# Redesigning an antibody Fv against a bacterial toxin

The target is a bacterial toxin: MRNKRIEFNTEKNDWLKKERGISFEEVIRAIESEAGLLDDVQHSLHKHQHVFVINMRGYAYNVPYVEDEEKIFLKTAYPSRKAKKIYKLK

The starting antibody, numbered sequentially along each chain, is: VH: QVQLQQSGAELVKPGASVKLSCKASGYSFRKQYMHWVKQRPGQGLEWIGEIDPEDGETNYNQIFEGKATLTVDKSSTTAYLQLSSLTSEDSAVYYCARNGTILSHLAYWGQGTSVTVSS VL: DIVMTQSPSSLTVTAGEKVTMTCKSSQSYSEKGSGAQFITWYQQIPGQPPKLLIYWDSFRFSGVPDRFTGSGSGTDFTLTISSVQAEDLAVYYCQNSYRNTITFGVGTKLELK

Predicted complex (target, then binder):
């Protein structure tokens, strides 16, 4: 993966902090941690999007994103019971 | 654990070429860019360039174009730096270093290879 | 092209003192969340390869003691060591990553009295 910009909407990040107690900064830190990135898959419903599956604080999160030549744009982050089961997190 | 094991020191003559190696282990070699960094004695760090091990695509610091050639061998998980037309200014320690997962920070470094160019 | 200016070029301090060093980039392309520019800090102990200390302006890498703090935004960034210890004798480099280009600062040398 090349040196691309990492972008996200700051209002969405504020919403994530308030409503889910997480942030895109924390997501990035998890991706960069040892074994924090579990998978990188095509989005099942939005075929033009991809999803980082991450381990954050011992729980699985899906992080939908889009990518072009210049950047990676993180759209949101949400916990996933299905992903926790699939990737066998305790 | 991530390990980058570099080849041994080189003593070479001006005008020659040298090829340095960096053997990677402990991660999926194809998934992370490899970088090379030069450090002359008592000097700072200079970024030489990067290579995508997946397809061999390279990106060089402009000042090293024509001097440095980066390659990889996926089957042996080894990255290479070739330096051509050596001069005394090429005498340095050369490091390989692995990219972060999606950020361009250099989290894991080889031990360095000393190259000495002497007449 | 981005130029990274580190200051001071060297520091001599007493063990236990607080140290602050700075790194300035010639251009800013980012707010966090909307740009590709971020600052990374490395420590190089004499005779060793560089070691990653701080990435994404302020995230400590694994195993880095919490006395090391990165901060700043825009073009101005700092590395702070809250209480210098003998093992912190090193040269500290900042690095800017923008798109497909990596640029190092010239370093700040830390010495103890």
């Amino acid at each position: 993966m090349r040196n691309k910009r990492i972008e996200f909407n700051t209002e969405k990040n504020d919403w994530l902090k308030k409503e889910r107690g997480i942030s895109f900064e924390e997501v990035i830190r998890a991706i960069e941690s040892e074994a924090g990135l579990l998978d990188d898959v095509q989005h099942s419903l939005h075929k033009h999007q991809h999803v980082f599956v991450i381990n954050m604080r011992g729980y699985a999160y899906n992080v939908p994103y889009v990518e072009d030549e210049e950047k990676i744009f993180l759209k949101t982050a949400y916990p996933s019971r299905k992903a926790k089961k699939i990737y066998k997190l305790k | 654990q991530v390990q980058l094991q570099q080849s041994g020191a080189e003593l070479v003559k001006p005008g020659a070429s040298v090829k340095l190696s960096c053997k990677a282990s402990g991660y999926s070699f194809r998934k992370q860019y490899m970088h090379w960094v030069k450090q002359r004695p008592g000097q700072g760090l200079e970024w030489i360039g990067e290579i995508d091990p997946e397809d061999g695509e390279t990106n060089y610091n402009q000042i090293f174009e024509g001097k440095a050639t980066l390659t990889v061998d996926k089957s042996s998980t080894t990255a290479y730096l070739q330096l051509s037309s050596l001069t005394s200014e090429d005498s340095a320690v050369y490091y390989c270093a692995r990219n972060g997962t999606i950020l361009s920070h250099l989290a894991y470094w080889g031990q360095g290879t000393s190259v000495t160019v002497s007449s | 092209d981005i130029v990274m200016t580190q200051s001071p070029s060297s520091l001599t301090v007493t063990a236990g003192e607080k140290v602050t060093m700075t790194c300035k980039s010639s251009q800013s392309y980012s707010e966090k969340g909307s740009g590709a520019q971020f600052i990374t800090w490395y420590q190089q102990i004499p005779g060793q390869p560089p070691k990653l200390l701080i990435y994404w302006d302020s995230f400590r890498f694994s195993g880095v003691p919490d006395r090391f703090t990165g901060s700043g935004s825009g073009t101005d960034f700092t590395l702070t060591i809250s209480s210098v210890q003998a093992e912190d004798l090193a040269v500290y480099y900042c690095q800017n990553s923008y798109r497909n280009t990596i640029t190092f600062g010239v370093g700040t040398k830390l010495e103890l009295k």

Every structure and effect described here comes from computer prediction rather than measurement.

1. With heavy-chain K31S and Y33F and light-chain F59Y, the antibody is predicted to bind far more loosely than the starting design, which remains the parent sequence. Originally, heavy-chain K31 grazes target M1, heavy-chain Y33 rests against target M1 and R2, and light-chain F59 lies on target E25 and R29. The candidate cannot be placed reliably on the toxin, so the contacts do not reveal which substitution matters.

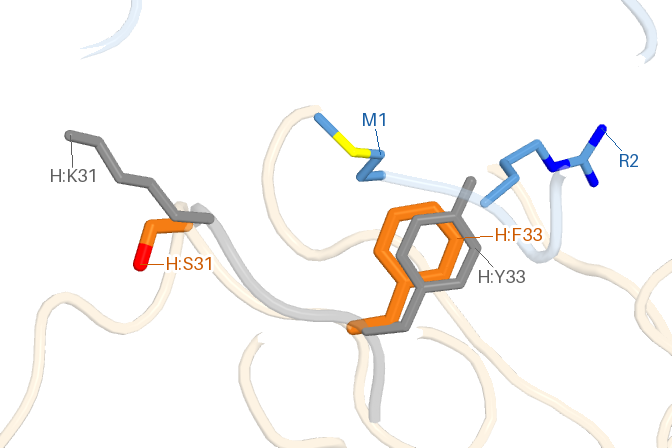
Heavy-chain Y33F and K31S are overlaid on the parent pose near target M1 and R2, with old side chains gray, new ones orange and target residues blue. Only one of the repeated predictions is pictured each time, with dashes for its possible hydrogen bonds; some don't hold up in repeat predictions, and the text doesn't count them.

2. Placed in the parent sequence, heavy-chain P53L and light-chain F59L shift predicted binding strongly for the better. Like the phenylalanine before it, light-chain L59 in CDR-L2 touches target E25 and R29, but it also reaches I28 on the same helix, perhaps because a branched side chain fits there better than a flat ring. Heavy-chain position 53, in CDR-H2, has no lasting contact either way. The pose shifts, bringing heavy-chain F29 onto target L37 and L38 and giving the heavy-chain V2 backbone a hydrogen bond to target E34. Either substitution could be responsible, and both are carried forward.

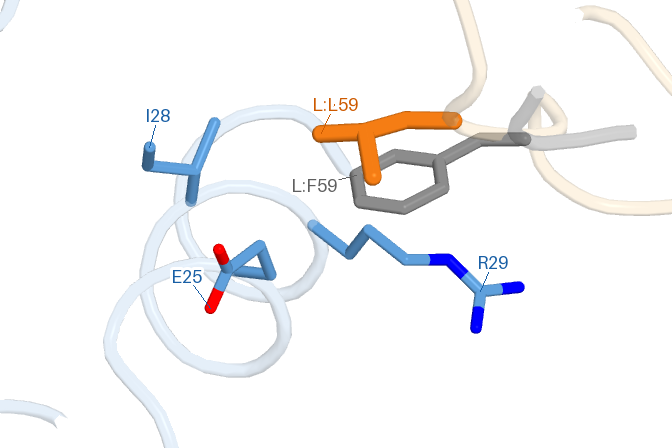
Light-chain F59L is shown with target E25, I28 and R29.

3. When heavy-chain I102W and L103R enter the parent sequence, predicted binding is greatly weakened. In the parent's CDR-H3, I102 nestles among target I6, I31, F52 and I72, while L103 touches target I6 and E32. No dependable pose emerges afterward. Tryptophan may be too bulky for this hydrophobic patch, and arginine would bring a charge to its edge.

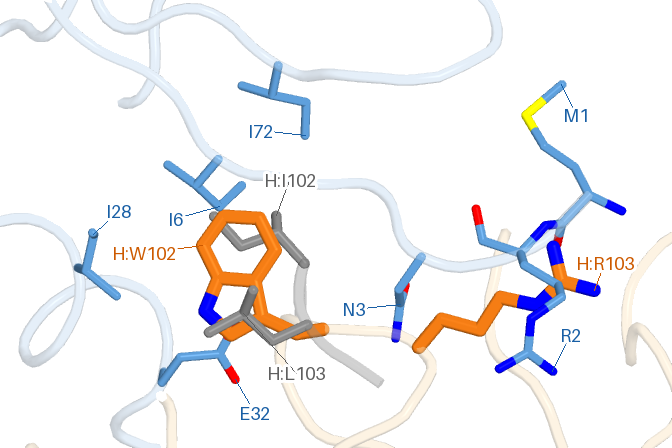
Heavy-chain I102W and L103R are overlaid on the parent pose near target I6, I28, E32 and I72.

4. Relative to the parent sequence, light-chain L59G and S62N are predicted to disfavor complex formation. Glycine gives up the leucine's contacts with target E25, I28 and R29, and asparagine loses the serine's faint touch on target S33. The light-chain R60 backbone also loses its hydrogen bond to target R29, and light-chain E31 its salt bridge to target R5. Lost packing against the helix is a plausible cause.

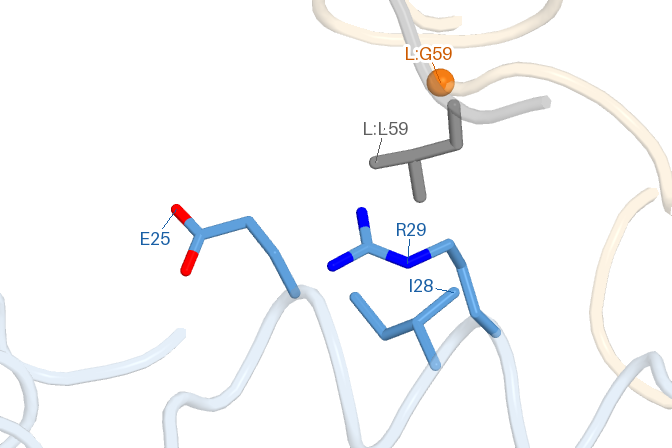
Light-chain L59G is shown with target E25, I28 and R29.

5. The candidate with heavy-chain F29I and Y33L and light-chain K32E shows sharply reduced binding in the prediction. In the parent's CDR-H1, F29 covers target L37, L38 and D39, and Y33 meets target R2. Light-chain K32 has no stable contact. The smaller aliphatic side chains may not replace the broad faces of the two rings, though there is no trustworthy pose to check.

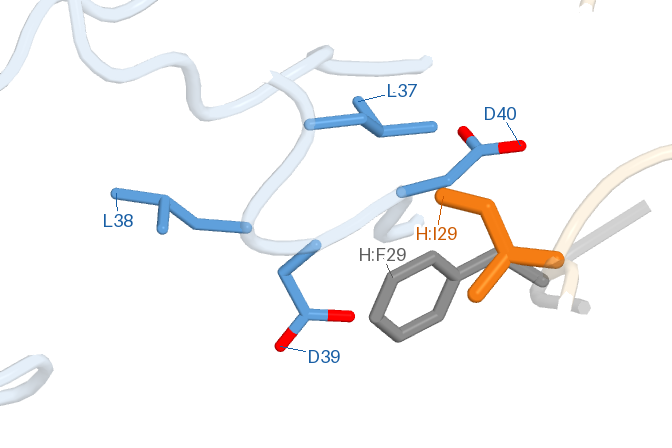
Heavy-chain F29I is overlaid on the parent pose near target L37, L38, D39 and D40.

6. Next come heavy-chain I102T, L103Y and Y108H, all in CDR-H3. Predicted binding is greatly diminished, and the pose is uncertain. Threonine would put a smaller, polar group where I102 meets the target's hydrophobic patch, and tyrosine may crowd the space beside target I6 and E32. Heavy-chain Y108 only brushes target E32 and E34 in the parent.

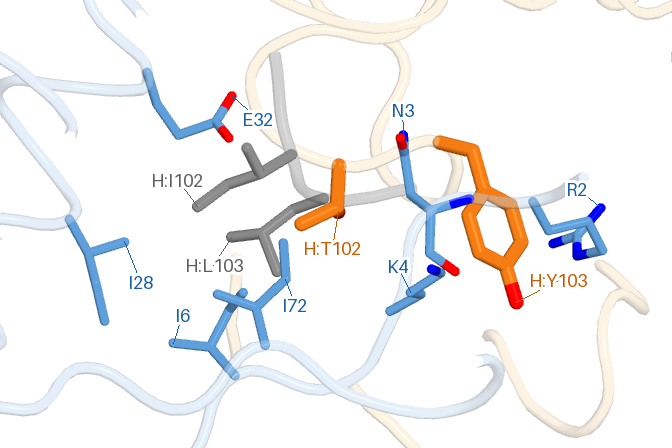
Heavy-chain I102T and L103Y are overlaid on the parent pose near target I6, I28, E32 and I72.

7. With heavy-chain N99S and Y108I, binding is expected to be about on par with the parent sequence. Position 99 in CDR-H3 has no steady contact before or after, and I108 drops the tyrosine's slight contact with target E32 and E34. The hydrogen bond from heavy-chain V2 to target E34 also disappears, suggesting that it is dispensable. The parent stays as it is.

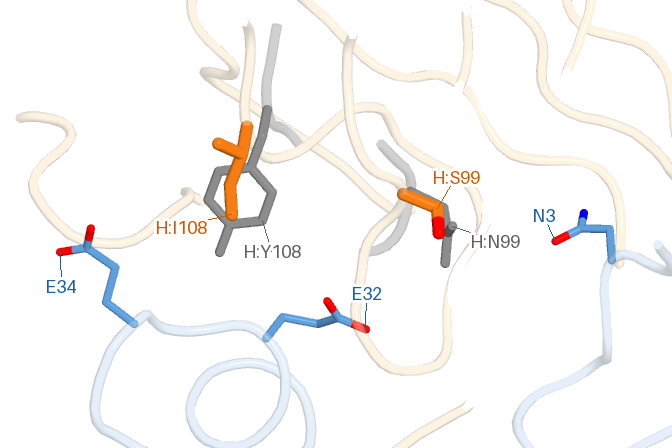
Heavy-chain Y108I and N99S are shown with target N3, E32 and E34.

8. Placed in the parent sequence, heavy-chain L103T and light-chain G33I shift predicted binding strongly for the worse. Threonine keeps the contacts with target I6 and E32 and even adds a hydrogen bond to E32. In CDR-L1, I33 meets target E7, where glycine skimmed target F8 and T10. However, heavy-chain T101 loses its hydrogen bond to the target I31 backbone, and heavy-chain H105 its bond to target E32. The new contacts may not repay the disturbance to their neighbors.

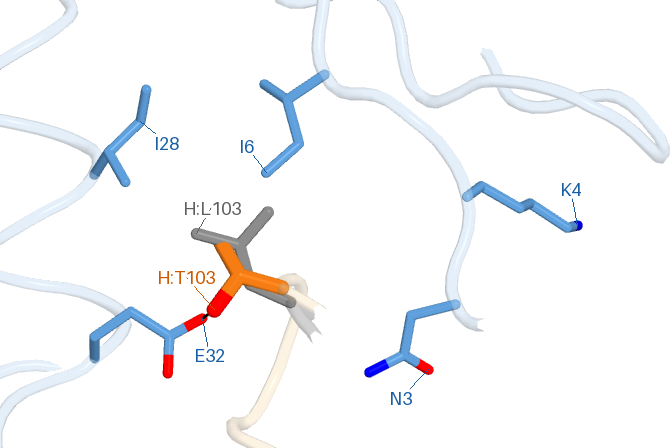
Heavy-chain L103T is shown with target N3, K4, I6, I28 and E32.

9. When heavy-chain G100S and light-chain K32S are introduced, modelled binding is much weaker than the parent's, and no reliable pose is found. In the parent, G100 of CDR-H3 just reaches target E32, while K32 of CDR-L1 has no steady partner. Glycine permits backbone shapes that other residues resist, so even serine might distort CDR-H3, although the light-chain substitution could also contribute.

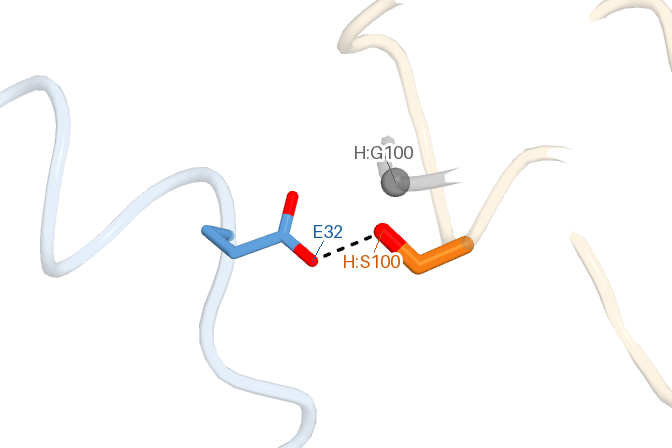
Heavy-chain G100S is shown with target E32.

10. Relative to the parent sequence, heavy-chain R30E, G100F and L103V are predicted to strongly disfavor the complex, leaving its geometry unresolved. In the parent, R30 of CDR-H1 forms salt bridges with target D40 and E67 and a hydrogen bond with target Y65. Glutamate would probably be repelled there. Meanwhile, CDR-H3 gains a large ring near target E32 and has a shorter side chain to offer target I6.

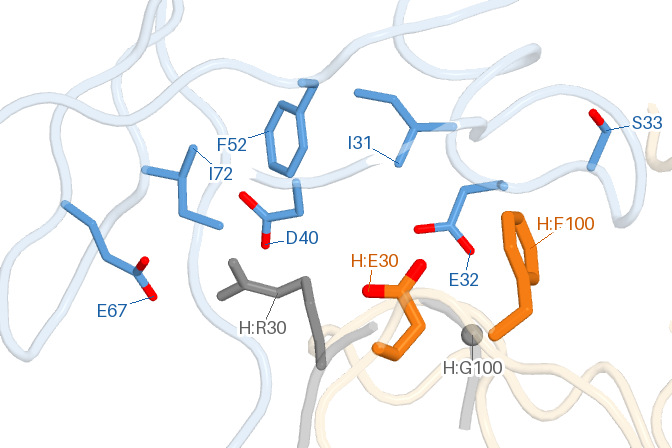
Heavy-chain R30E and G100F are overlaid on the parent pose near target E32, D40, F52 and E67.

11. The candidate with heavy-chain E57Y and light-chain G33Q and F38T shows improved predicted binding. The contacts do not explain why. Heavy-chain position 57, in CDR-H2, has no lasting contact in either form. In CDR-L1, Q33 loses the glycine's faint contact with target F8 and T10, T38 loses the ring's packing against target R5, and E31 no longer forms its salt bridge to that arginine. An indirect effect on loop shape is possible. All three substitutions join the parent sequence.

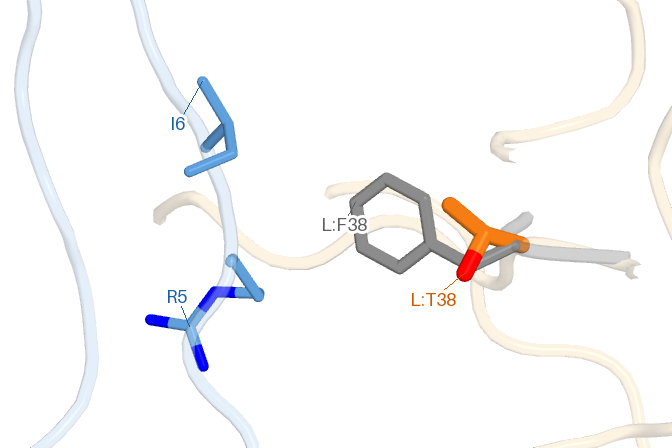
Light-chain F38T is shown with target R5 and I6.

12. Here the substitutions are heavy-chain Y33L, I102L and S104Y. Predicted binding falls steeply. Position 33 trades target M1 for R2, and Y104 leans on target R2 and N3, where serine hardly reached N3. Heavy-chain L102 keeps target I6, I31 and F52 but loses I72, and light-chain L59 loses target R29. Extra contact near the target's N-terminus may not offset poorer packing elsewhere.

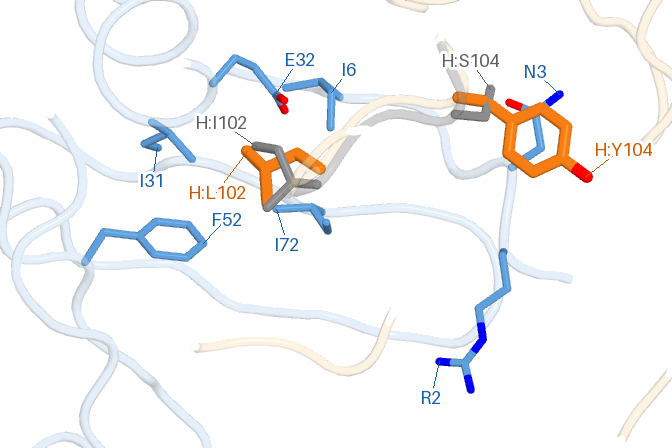
Heavy-chain I102L and S104Y are shown with target R2, N3, I6, I31, F52 and I72.

13. With heavy-chain E50D and G100E and light-chain S97T, binding is expected to be far looser than the parent's. Heavy-chain D50 gains a salt bridge to target R2 and a hydrogen bond to target N3, where E50 had no steady contact. In CDR-L3, T97 sits more fully against N3 than serine did. Heavy-chain E100, replacing a glycine that grazed target E32, bonds to the backbone of target E34 but brings the two negative charges close. The pose shifts, and heavy-chain Q1 and V2 lose their hydrogen bonds to E34. Repulsion and displacement may outweigh the gains.

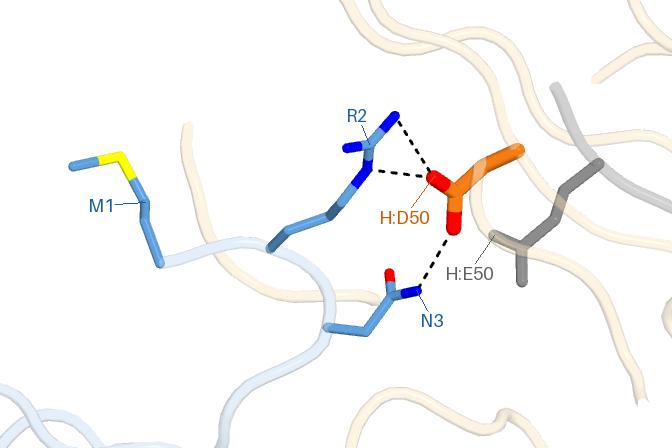
Heavy-chain E50D is shown with target M1, R2 and N3.

14. Placed in the parent sequence, heavy-chain Y57D and I102L shift predicted binding unfavorably. Aspartate makes a salt bridge to target R2 where tyrosine had no stable contact, and leucine retains all of the isoleucine's partners, though heavy-chain F29 loses target D40. These contacts offer little explanation. Leucine's different branching may suit the hydrophobic patch less well, but its effect cannot be separated from that of Y57D.

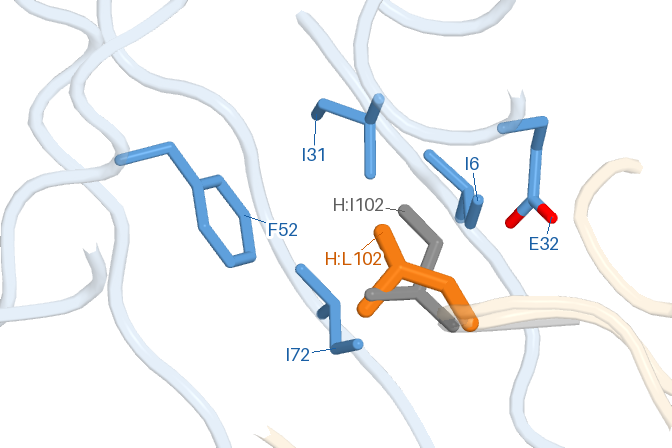
Heavy-chain I102L is shown with target I6, I31, E32, F52 and I72.

15. When heavy-chain G100N and I102N and light-chain R99S enter the parent sequence, computed binding is severely weakened, with no convincing pose. Asparagine at 102 would press a polar amide against target I6, I31, F52 and I72, while at 100 it may constrain the loop beside target E32. Light-chain R99, in CDR-L3, has only a marginal contact with target N3 to lose.

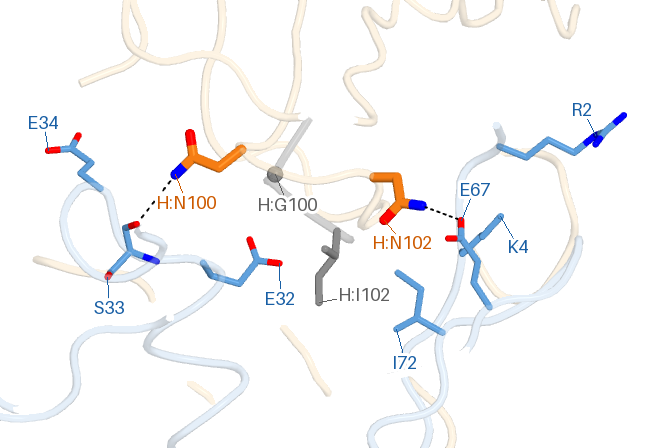
Heavy-chain I102N and G100N are shown with target E32, S33, E34, E67 and I72.

16. Relative to the parent sequence, light-chain S34L and Y55W are predicted to make complex formation much less favorable. In the parent, S34 of CDR-L1 forms a hydrogen bond with target R5, and framework Y55 rests against target E32. Leucine's side chain cannot make that bond, and tryptophan may be too large, but without a credible pose both explanations are tentative.

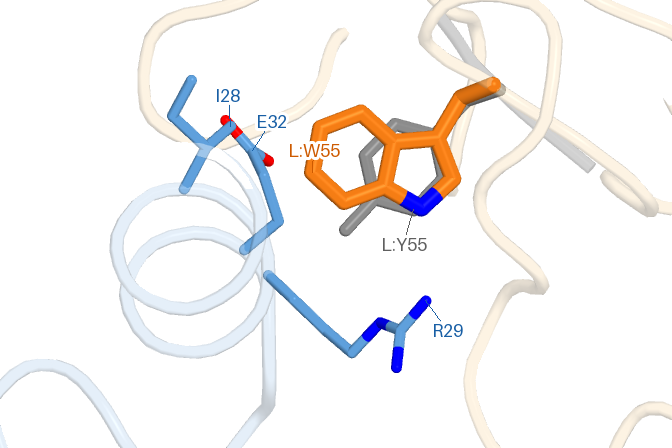
Light-chain Y55W is shown with target I28, R29 and E32.

17. The candidate with heavy-chain R30S and E50W and light-chain S34D shows greatly reduced predicted binding and no settled pose. Serine lacks the reach and charge with which arginine engages target D40, Y65 and E67, a likely cost. Tryptophan adds bulk at a position without steady contact. Aspartate, replacing the serine bonded to target R5, could attract that arginine, but it does not rescue the combination.

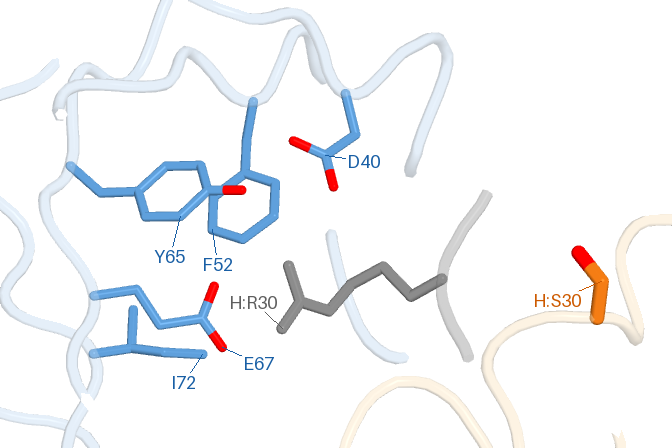
Heavy-chain R30S is overlaid on the parent pose near target D40, Y65 and E67.

18. Here the substitutions are heavy-chain G100V and light-chain Y55V. Predicted binding is greatly diminished, and the antibody's placement is unclear. Both original residues border target E32, the glycine lightly and the tyrosine more closely. Valine may be too restrictive for the CDR-H3 backbone and too short to replace the light-chain ring.

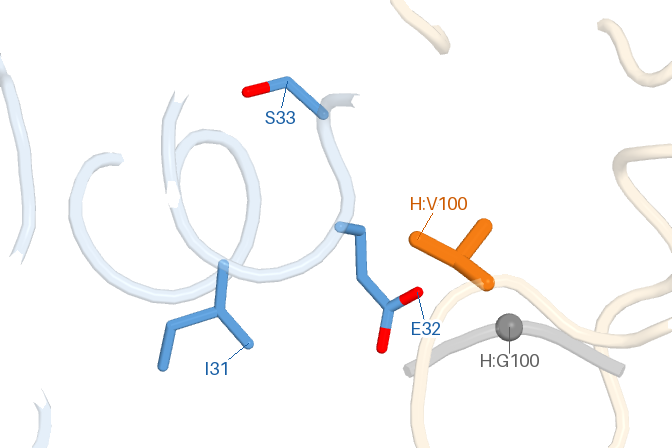
Heavy-chain G100V is overlaid on the parent pose near target I31, E32 and S33.

The best design overall is candidate 11, which carries heavy-chain P53L and E57Y and light-chain G33Q, F38T and F59L. It has a confidently modelled interface and is predicted to bind far better than the starting antibody.

Its sequence is: VH: QVQLQQSGAELVKPGASVKLSCKASGYSFRKQYMHWVKQRPGQGLEWIGEIDLEDGYTNYNQIFEGKATLTVDKSSTTAYLQLSSLTSEDSAVYYCARNGTILSHLAYWGQGTSVTVSS VL: DIVMTQSPSSLTVTAGEKVTMTCKSSQSYSEKQSGAQTITWYQQIPGQPPKLLIYWDSLRFSGVPDRFTGSGSGTDFTLTISSVQAEDLAVYYCQNSYRNTITFGVGTKLELK

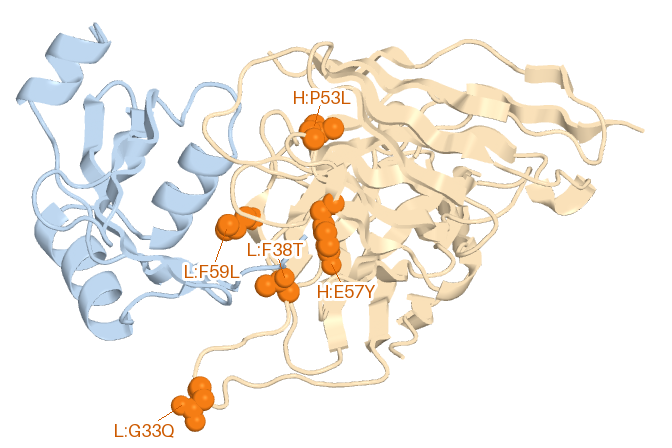
The whole final complex is shown with the target pale blue, the antibody pale orange and the side chains that differ from the start as orange spheres.

What does this target want from a binder? Every candidate combines substitutions, so preferences at single positions are inferences. The predictions favor keeping the center of CDR-H3 intact, with glycine at heavy-chain 100, isoleucine at 102 against target I6, I31, F52 and I72, and leucine at 103 beside target I6. Target E32 is the polar hub, forming hydrogen bonds with heavy-chain H105 and the backbone of heavy-chain 101 to 103, with light-chain Y55 alongside.

Around this core, they favor an aromatic ring at heavy-chain 29 over target L37 to D40, and arginine at heavy-chain 30 facing target D40 and E67. Heavy-chain Y33 stays beside the target's N-terminus. In the light chain, the favored arrangement has W56 against target I6, F8 and I28, leucine at 59 along the target helix, and a small polar S34 bonded to target R5.

The predictions argue against adding a side chain at heavy-chain 100, putting polar or bulky residues at heavy-chain 102 and 103, or removing the positive charge at heavy-chain 30. They also caution against judging a design by its new hydrogen bonds and salt bridges, since several candidates gain one and still fare worse. What they favor is an undisturbed hydrophobic fit and an intact network around target E32, with changes made in the surrounding loops.